User: The target is an ACT domain-containing protein from a Rhodanobacteraceae bacterium, possibly just one domain of it: MNDNHALGLVLSRSEGALLRLLGTVQRRGFEIAGLTTQPRDADTWIVLMQLNSSRDVQTLKRQVEKLYDVVGFLDTEASPRRMPQLAAVA

The starting binder is a nanobody: QVQLQESGGGLVQAGGSLRLSCAKSGRTSSIKAMGWFRQAPGKEREFVAAIEKRGGLTNYADSVKGRFTILRDKGMNTAYLQMNSLEPEDTAVYYCAASRRPKVLSDGFDFWGQGTQVTVSS

Folding the sequences together gives this model.
Amino acid sequence: MNDNHALGLVLSRSEGALLRLLGTVQRRGFEIAGLTTQPRDADTWIVLMQLNSSRDVQTLKRQVEKLYDVVGFLDTEASPRRMPQLAAVA
Amino acid sequence: QVQLQESGGGLVQAGGSLRLSCAKSGRTSSIKAMGWFRQAPGKEREFVAAIEKRGGLTNYADSVKGRFTILRDKGMNTAYLQMNSLEPEDTAVYYCAASRRPKVLSDGFDFWGQGTQVTVSS
Repeated sequence: MNDNHALGLVLSRSEGALLRLLGTVQRRGFEIAGLTTQPRDADTWIVLMQLNSSRDVQTLKRQVEKLYDVVGFLDTEASPRRMPQLAAVA
Repeated sequence: QVQLQESGGGLVQAGGSLRLSCAKSGRTSSIKAMGWFRQAPGKEREFVAAIEKRGGLTNYADSVKGRFTILRDKGMNTAYLQMNSLEPEDTAVYYCAASRRPKVLSDGFDFWGQGTQVTVSS
């Protein structure tokens, strides 16, 4: 059974960082059903993803955390079926 | 080039509290995150908590969430670990760690302290 997951993280603004992140997610068998990026500061982004997969999201998180560009994860599970609104982060 | 010195360890009864401190010295301007790890006898070193210098992002191991708080002073010359509601399972050597990357995850720490013993008696 596929489960829905919200995954939020802080990502460095390094060239190619977002593509490396998305590539890792796809290679691990997760469908990216939604993606939002927002500025956090001059050097980082907030990245919010809605993911679908039958695979274990904790295993994905361990692979994502190895990426040079990943600062840390956010606690994004306020409502498991809604994406966080962009305007509320400003 | 970066030196980390832990203090504040000791013996405490279950349910009690301790605050650990870690002072960094040397060529520290490149340090972007600090954290705490621990190692109990016969176990691997495990991540406890970390804090980002600039943005203040924190991360905690699930086993300590809600009981431990990582703190820093302005400029992050000192990081602290406030440990409340201590359990015998928290008994370990606690190590301070620092990173040149703004990374609050278990991977990526470059510098390590010597460790301070925390013992929680039942």

Where do they meet?

Expert: The binder's CDR2 loop meets a charged patch, where its E52 pairs with target R40 and its R54 with target D41 and D43. Binder residues 101 to 105, in CDR3, lie along target E65 to F73, which runs from a helix through a loop into a strand. Numbering is sequential along each chain and follows no antibody scheme. All structures and outcomes here are computed, not measured.

User: How does a candidate with R54P fare?

Expert: Computed binding goes down sharply. The salt bridges to target D41 and D43 are no longer possible, and the binder has no reliable placement. Proline also restricts the backbone, so the cause could be loop shape as well as lost charge.

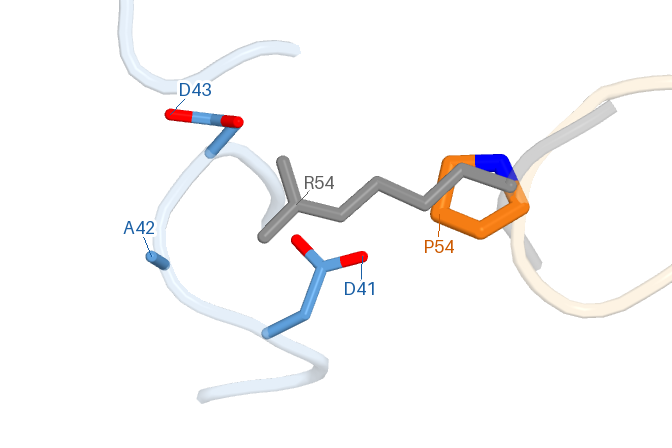
R54P laid onto the earlier pose near target D41 and D43, with the old side chain gray, the new one orange and target residues blue. Dashes in these pictures mark polar contacts in a single prediction; the discussion ignores those that don't recur across predictions.

User: What about E52Q/K103F?

Expert: It comes out far behind in the prediction, with no trustworthy structure. Glutamine lacks the charge that pairs with target R40, and phenylalanine cannot replace the lysine's hydrogen bonds to the backbone of target E65, L67 and V70. Either loss could be responsible.

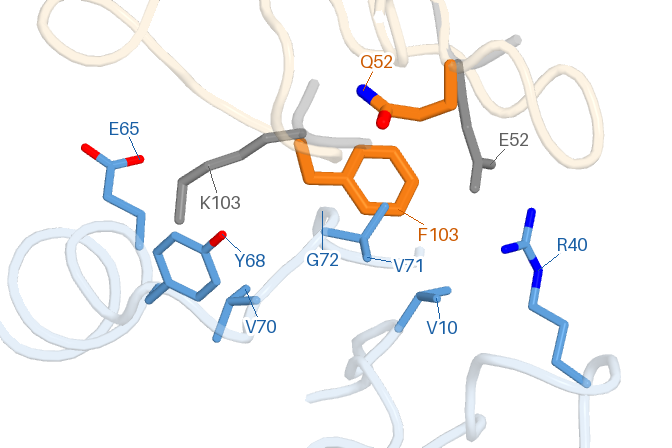
E52Q/K103F laid onto the earlier pose, with target R40, E65, Y68 and V70.

User: And E52H/R101S/P102R?

Expert: Computed binding drops steeply. In the starting design, these positions pair with target R40, rest against Y68 and touch V71, respectively. The candidate's contacts are too uncertain to read, and no single edit can be blamed.

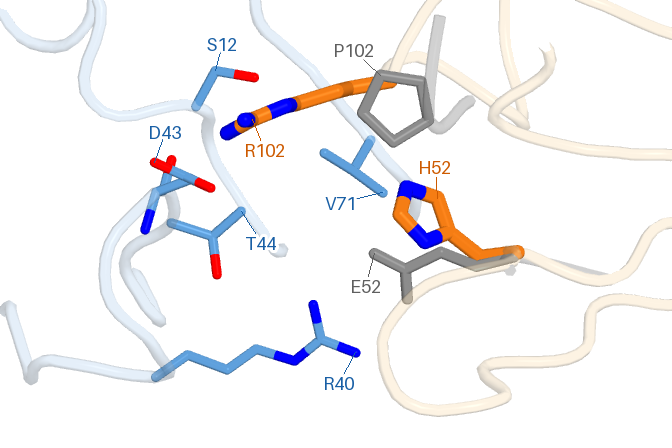
P102R and E52H laid onto the earlier pose, near target R40, D43 and V71.

User: What does E52F/L57M do?

Expert: This candidate also falls far behind in the prediction, without a settled pose. Phenylalanine gives up the salt bridge to target R40, while flexible methionine replaces a leucine seated against target V10 and G72. Losing binder E52 is a recurring suspect, though always alongside other edits so far.

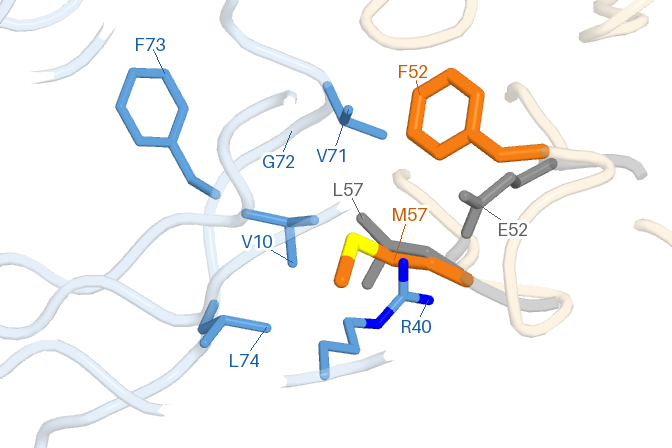
E52F/L57M laid onto the earlier pose, with target V10, R40 and G72.

User: How about R54V/K103E?

Expert: Computed binding goes far down, so the start remains the working design. No dependable pose emerges, but valine cannot pair with target D41 or D43. Glutamate also brings negative charge toward the backbone oxygens that accept the lysine's hydrogen bonds, a likely mismatch.

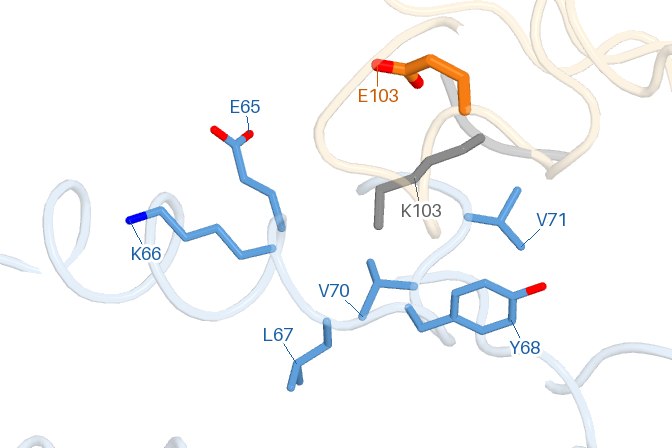
K103E laid onto the earlier pose, beside target E65, L67 and V70.

User: What happens with R101S/K103R?

Expert: It comes out ahead in the prediction and becomes the working design. Binder S101 only grazes target Y68, where R101 used to rest. Binder R103 now lies against that ring while keeping the hydrogen bonds to the backbone of target E65, L67 and V70. Arginine's broad, flat end plausibly serves both roles, though this pair alone cannot assign the credit.

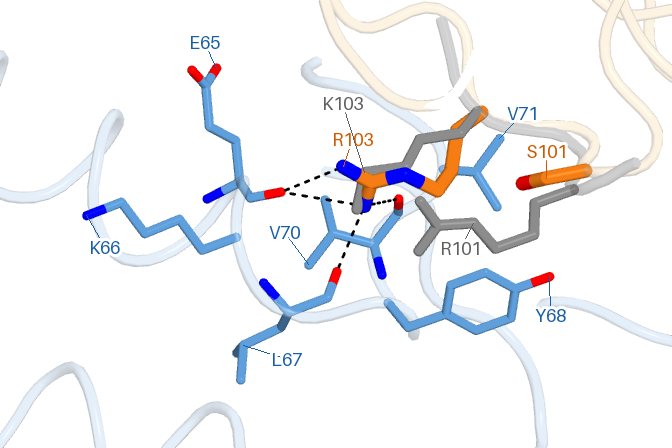
R101S/K103R with target E65, L67, Y68 and V70.

User: From there, what does G55L do?

Expert: Computed binding goes down, and the edit is dropped. The glycine's backbone hydrogen bond to target R40 gives way to leucine packing against that residue. The pose shifts, and binder R54 loses its salt bridge to target D43, suggesting that the original fit has little room for bulk here.

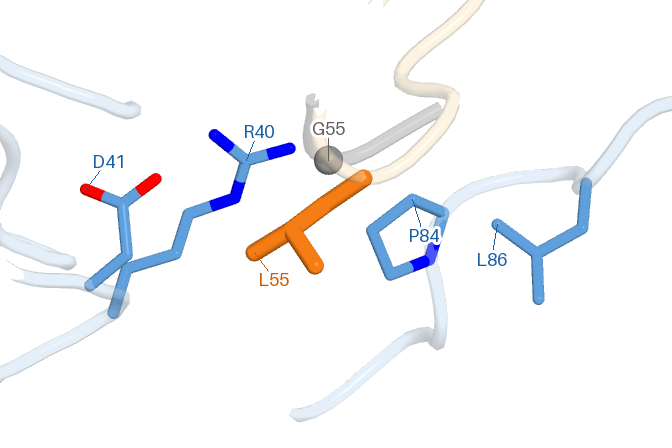
G55L near target R40 and D41, with the old binder laid onto the new pose.

User: And R103L?

Expert: That puts the candidate far behind in the prediction, with its placement unresolved. Leucine might still touch target Y68, but its side chain cannot donate hydrogen bonds to the backbone of E65, L67 and V70. Those polar contacts appear to matter greatly.

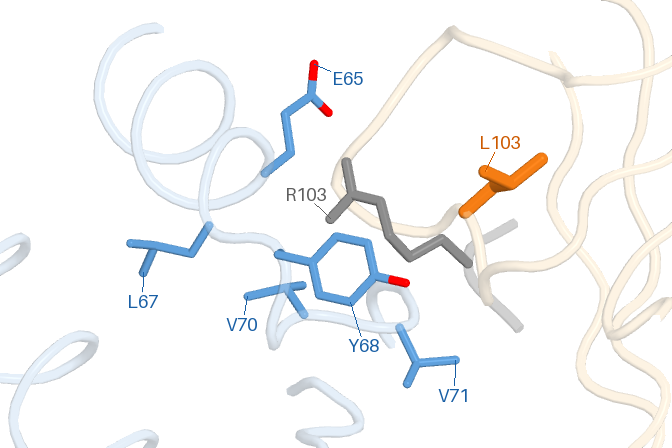
R103L laid onto the earlier pose, with target E65, L67, Y68 and V70.

User: What about K32H/F109Y?

Expert: Computed binding falls a long way, and no clear pose remains. Neither binder K32, in CDR1, nor F109, in CDR3, touches the target consistently in the working design, so the contacts do not explain this result.

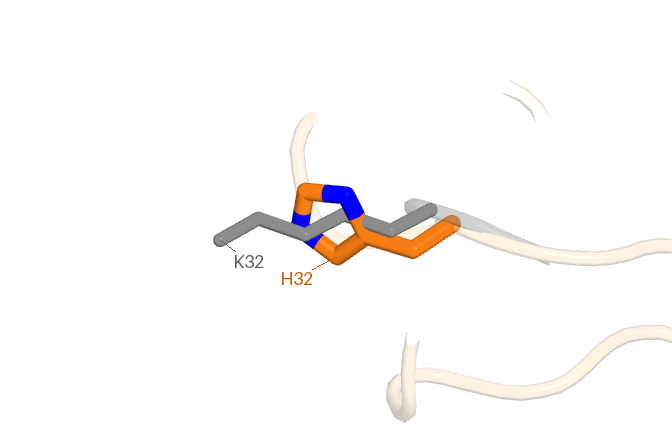
K32H, with no target residue close enough to be drawn.

User: How does P102R/R103K/L105F compare?

Expert: Computed binding goes up, and all three edits enter the working design. Binder R102 keeps the proline's contact with target V71 and adds a salt bridge to D41, although it sits near the like charge of target R40. Binder L105 touches target E65, G72 and F73 in the previous working design, and the larger F105 also covers V70 and V71.

Binder K103 still bonds to the backbone of target E65 and L67, but loses the V70 bond and the Y68 packing. Gains at 102, 105 or both may outweigh that loss.

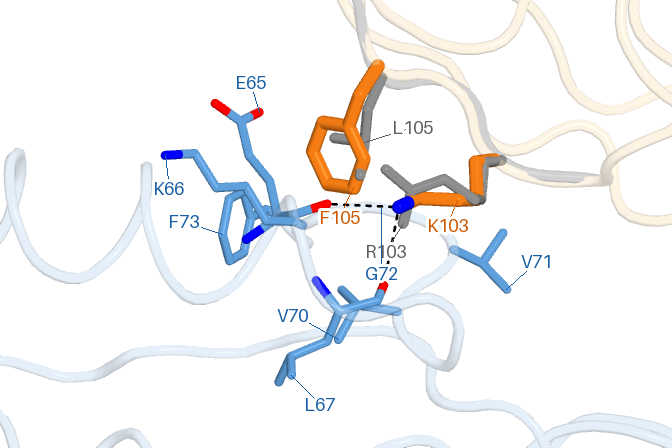
L105F and R103K with target E65, L67, V70, V71 and F73.

User: What does K103M do to that design?

Expert: It comes out far behind in the prediction, lacking a credible pose. Methionine is long and flexible like lysine, but has no charged amine to offer the backbone of target E65 and L67. Reach alone seems insufficient.

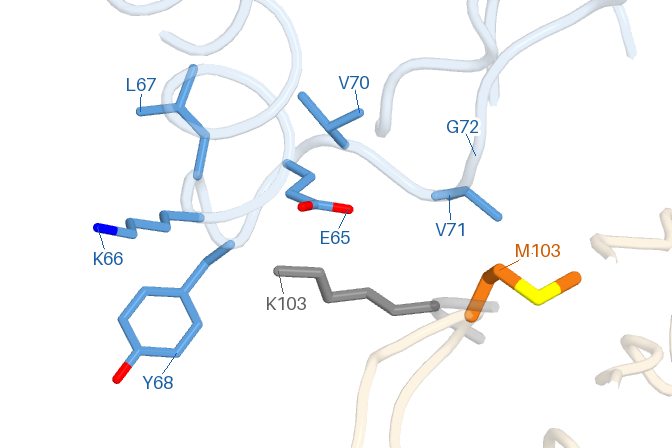
K103M laid onto the earlier pose, near target E65, L67 and Y68.

User: And R54S?

Expert: Computed binding is about level, and the working design keeps R54. By now that arginine pairs only with target D43, while the serine just brushes D41. The salt bridge seems dispensable here. The earlier drop with R54P may therefore reflect proline's backbone constraint, or the absence of binder R102 to engage the same acidic patch.

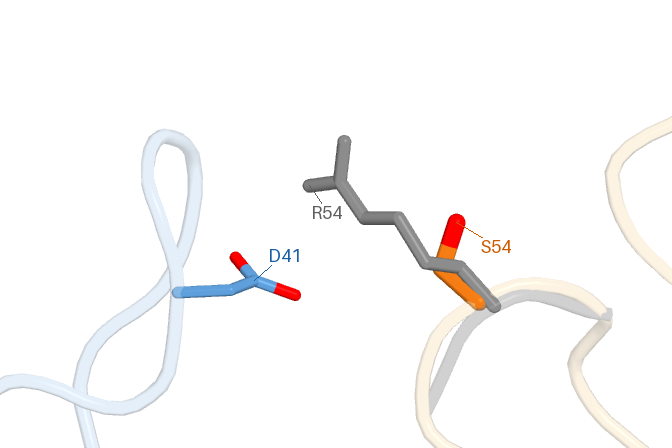
R54S near target D41, with the old binder laid onto the new pose.

User: What about R54F/G55P/F105Y?

Expert: The prediction puts it far behind and cannot place it reliably. The edits remove the arginine that pairs with target D43, stiffen the backbone that bonds to target R40, and add a hydroxyl to the ring covering target V70 to F73. Since serine is tolerated at 54, the lost salt bridge alone is an unlikely cause, but the edits cannot be separated.

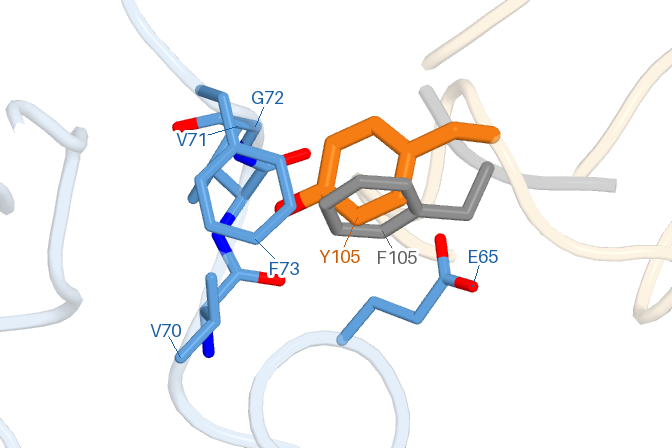
F105Y laid onto the earlier pose, with target E65 and V70 to F73.

User: How does E52Q/F105R fare?

Expert: Computed binding goes down heavily, leaving the new contacts uncertain. Glutamine removes the charge that pairs with target R40, and arginine replaces an aromatic ring on a largely nonpolar patch around target V71 and F73. Both are plausible costs.

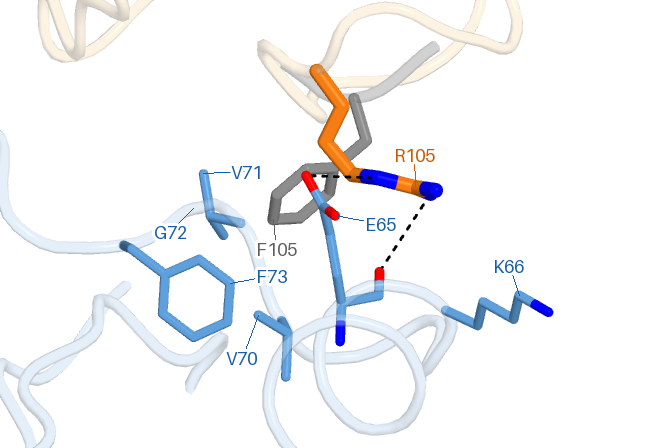
F105R with target E65, V70, V71 and F73.

User: What happens with V104A?

Expert: It lands far behind in the prediction, with no well-defined pose. Binder V104 makes a backbone-to-backbone hydrogen bond with target V71, which alanine could also make, so that contact does not explain the drop. Valine's branched side chain favors an extended backbone and may hold this segment in position.

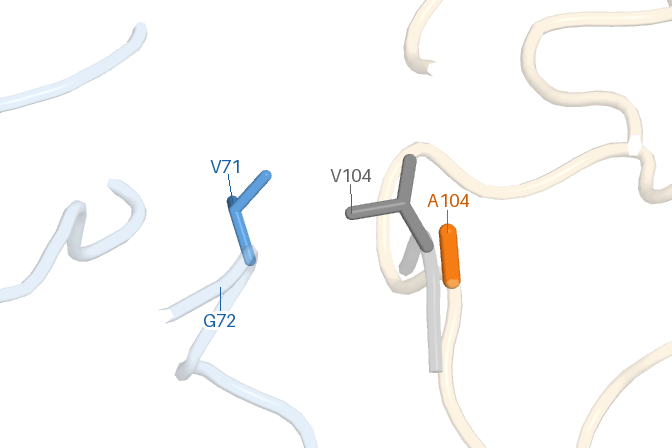
V104A beside target V71 and G72.

User: And K103R?

Expert: This candidate comes out ahead in the prediction and becomes the working design. Arginine keeps the lysine's hydrogen bonds to the backbone of target E65 and L67, regains the one to V70 and rests against Y68 again. Because the edit stands alone, the gain belongs to it, probably through those added contacts.

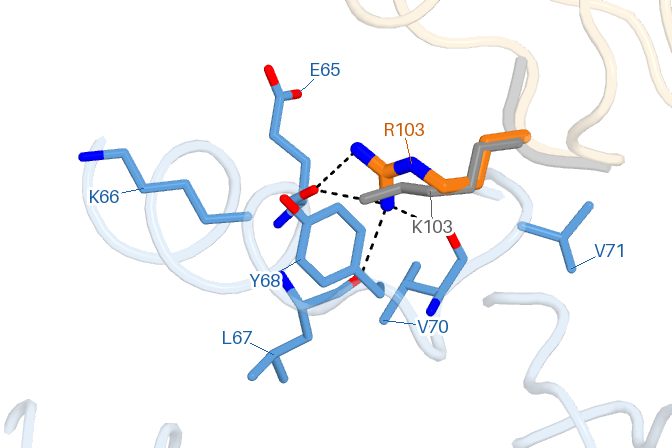
K103R with target E65, L67, Y68 and V70.

User: What does E52H do?

Expert: Computed binding goes down sharply, so E52 stays. Histidine cannot supply the negative charge that pairs with target R40, and no convincing pose results. This isolates position 52 and fits every earlier candidate that replaces the glutamate, suggesting that its salt bridge is an anchor.

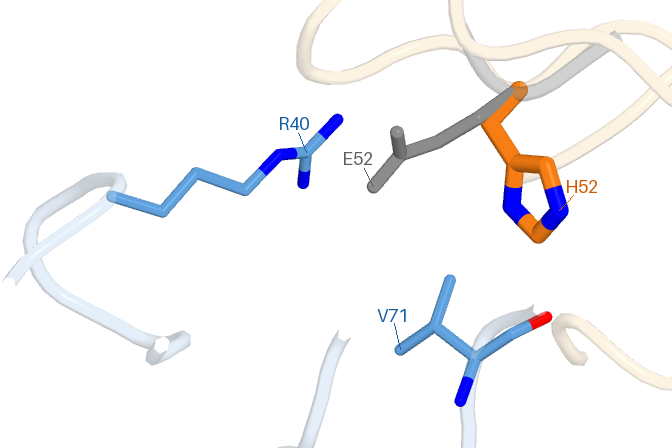
E52H laid onto the earlier pose, near target R40 and V71.

User: Which design is best overall?

Expert: The one carrying R101S/P102R/K103R/L105F, which comes out far ahead of the start in the prediction and has a confidently modelled interface: QVQLQESGGGLVQAGGSLRLSCAKSGRTSSIKAMGWFRQAPGKEREFVAAIEKRGGLTNYADSVKGRFTILRDKGMNTAYLQMNSLEPEDTAVYYCAASRSRRVFSDGFDFWGQGTQVTVSS

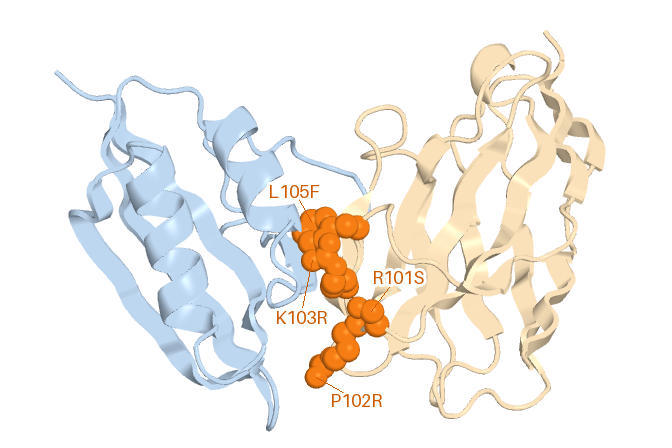
The whole final complex, with the target pale blue, the binder pale orange and the side chains changed by R101S/P102R/K103R/L105F as orange spheres.

User: So what does this target want from a binder?

Expert: In CDR3, the predictions favor a positively charged hydrogen-bond donor at 103, facing the backbone of target E65, L67 and V70. Arginine, which also lies against Y68, is preferred over lysine. They favor valine at 104, whose backbone pairs with target V71. Arginine at 102, reaching target D41, and phenylalanine at 105, covering E65 and V70 to F73, are favored together, though their separate shares are unknown.

In CDR2, they favor glutamate at 52 and glycine at 55, both engaging target R40. Binder L57 adds nonpolar packing against target V10, V71 and G72, but is never varied alone. Position 54 accepts serine in a design with R102, and the best design needs no large side chain at 101.

The predictions argue against removing the acid at 52, proline at 54, bulk at 55, a nonpolar side chain at 103 and alanine at 104. They also disfavor K32H/F109Y, so residues without steady target contacts are not necessarily free to change.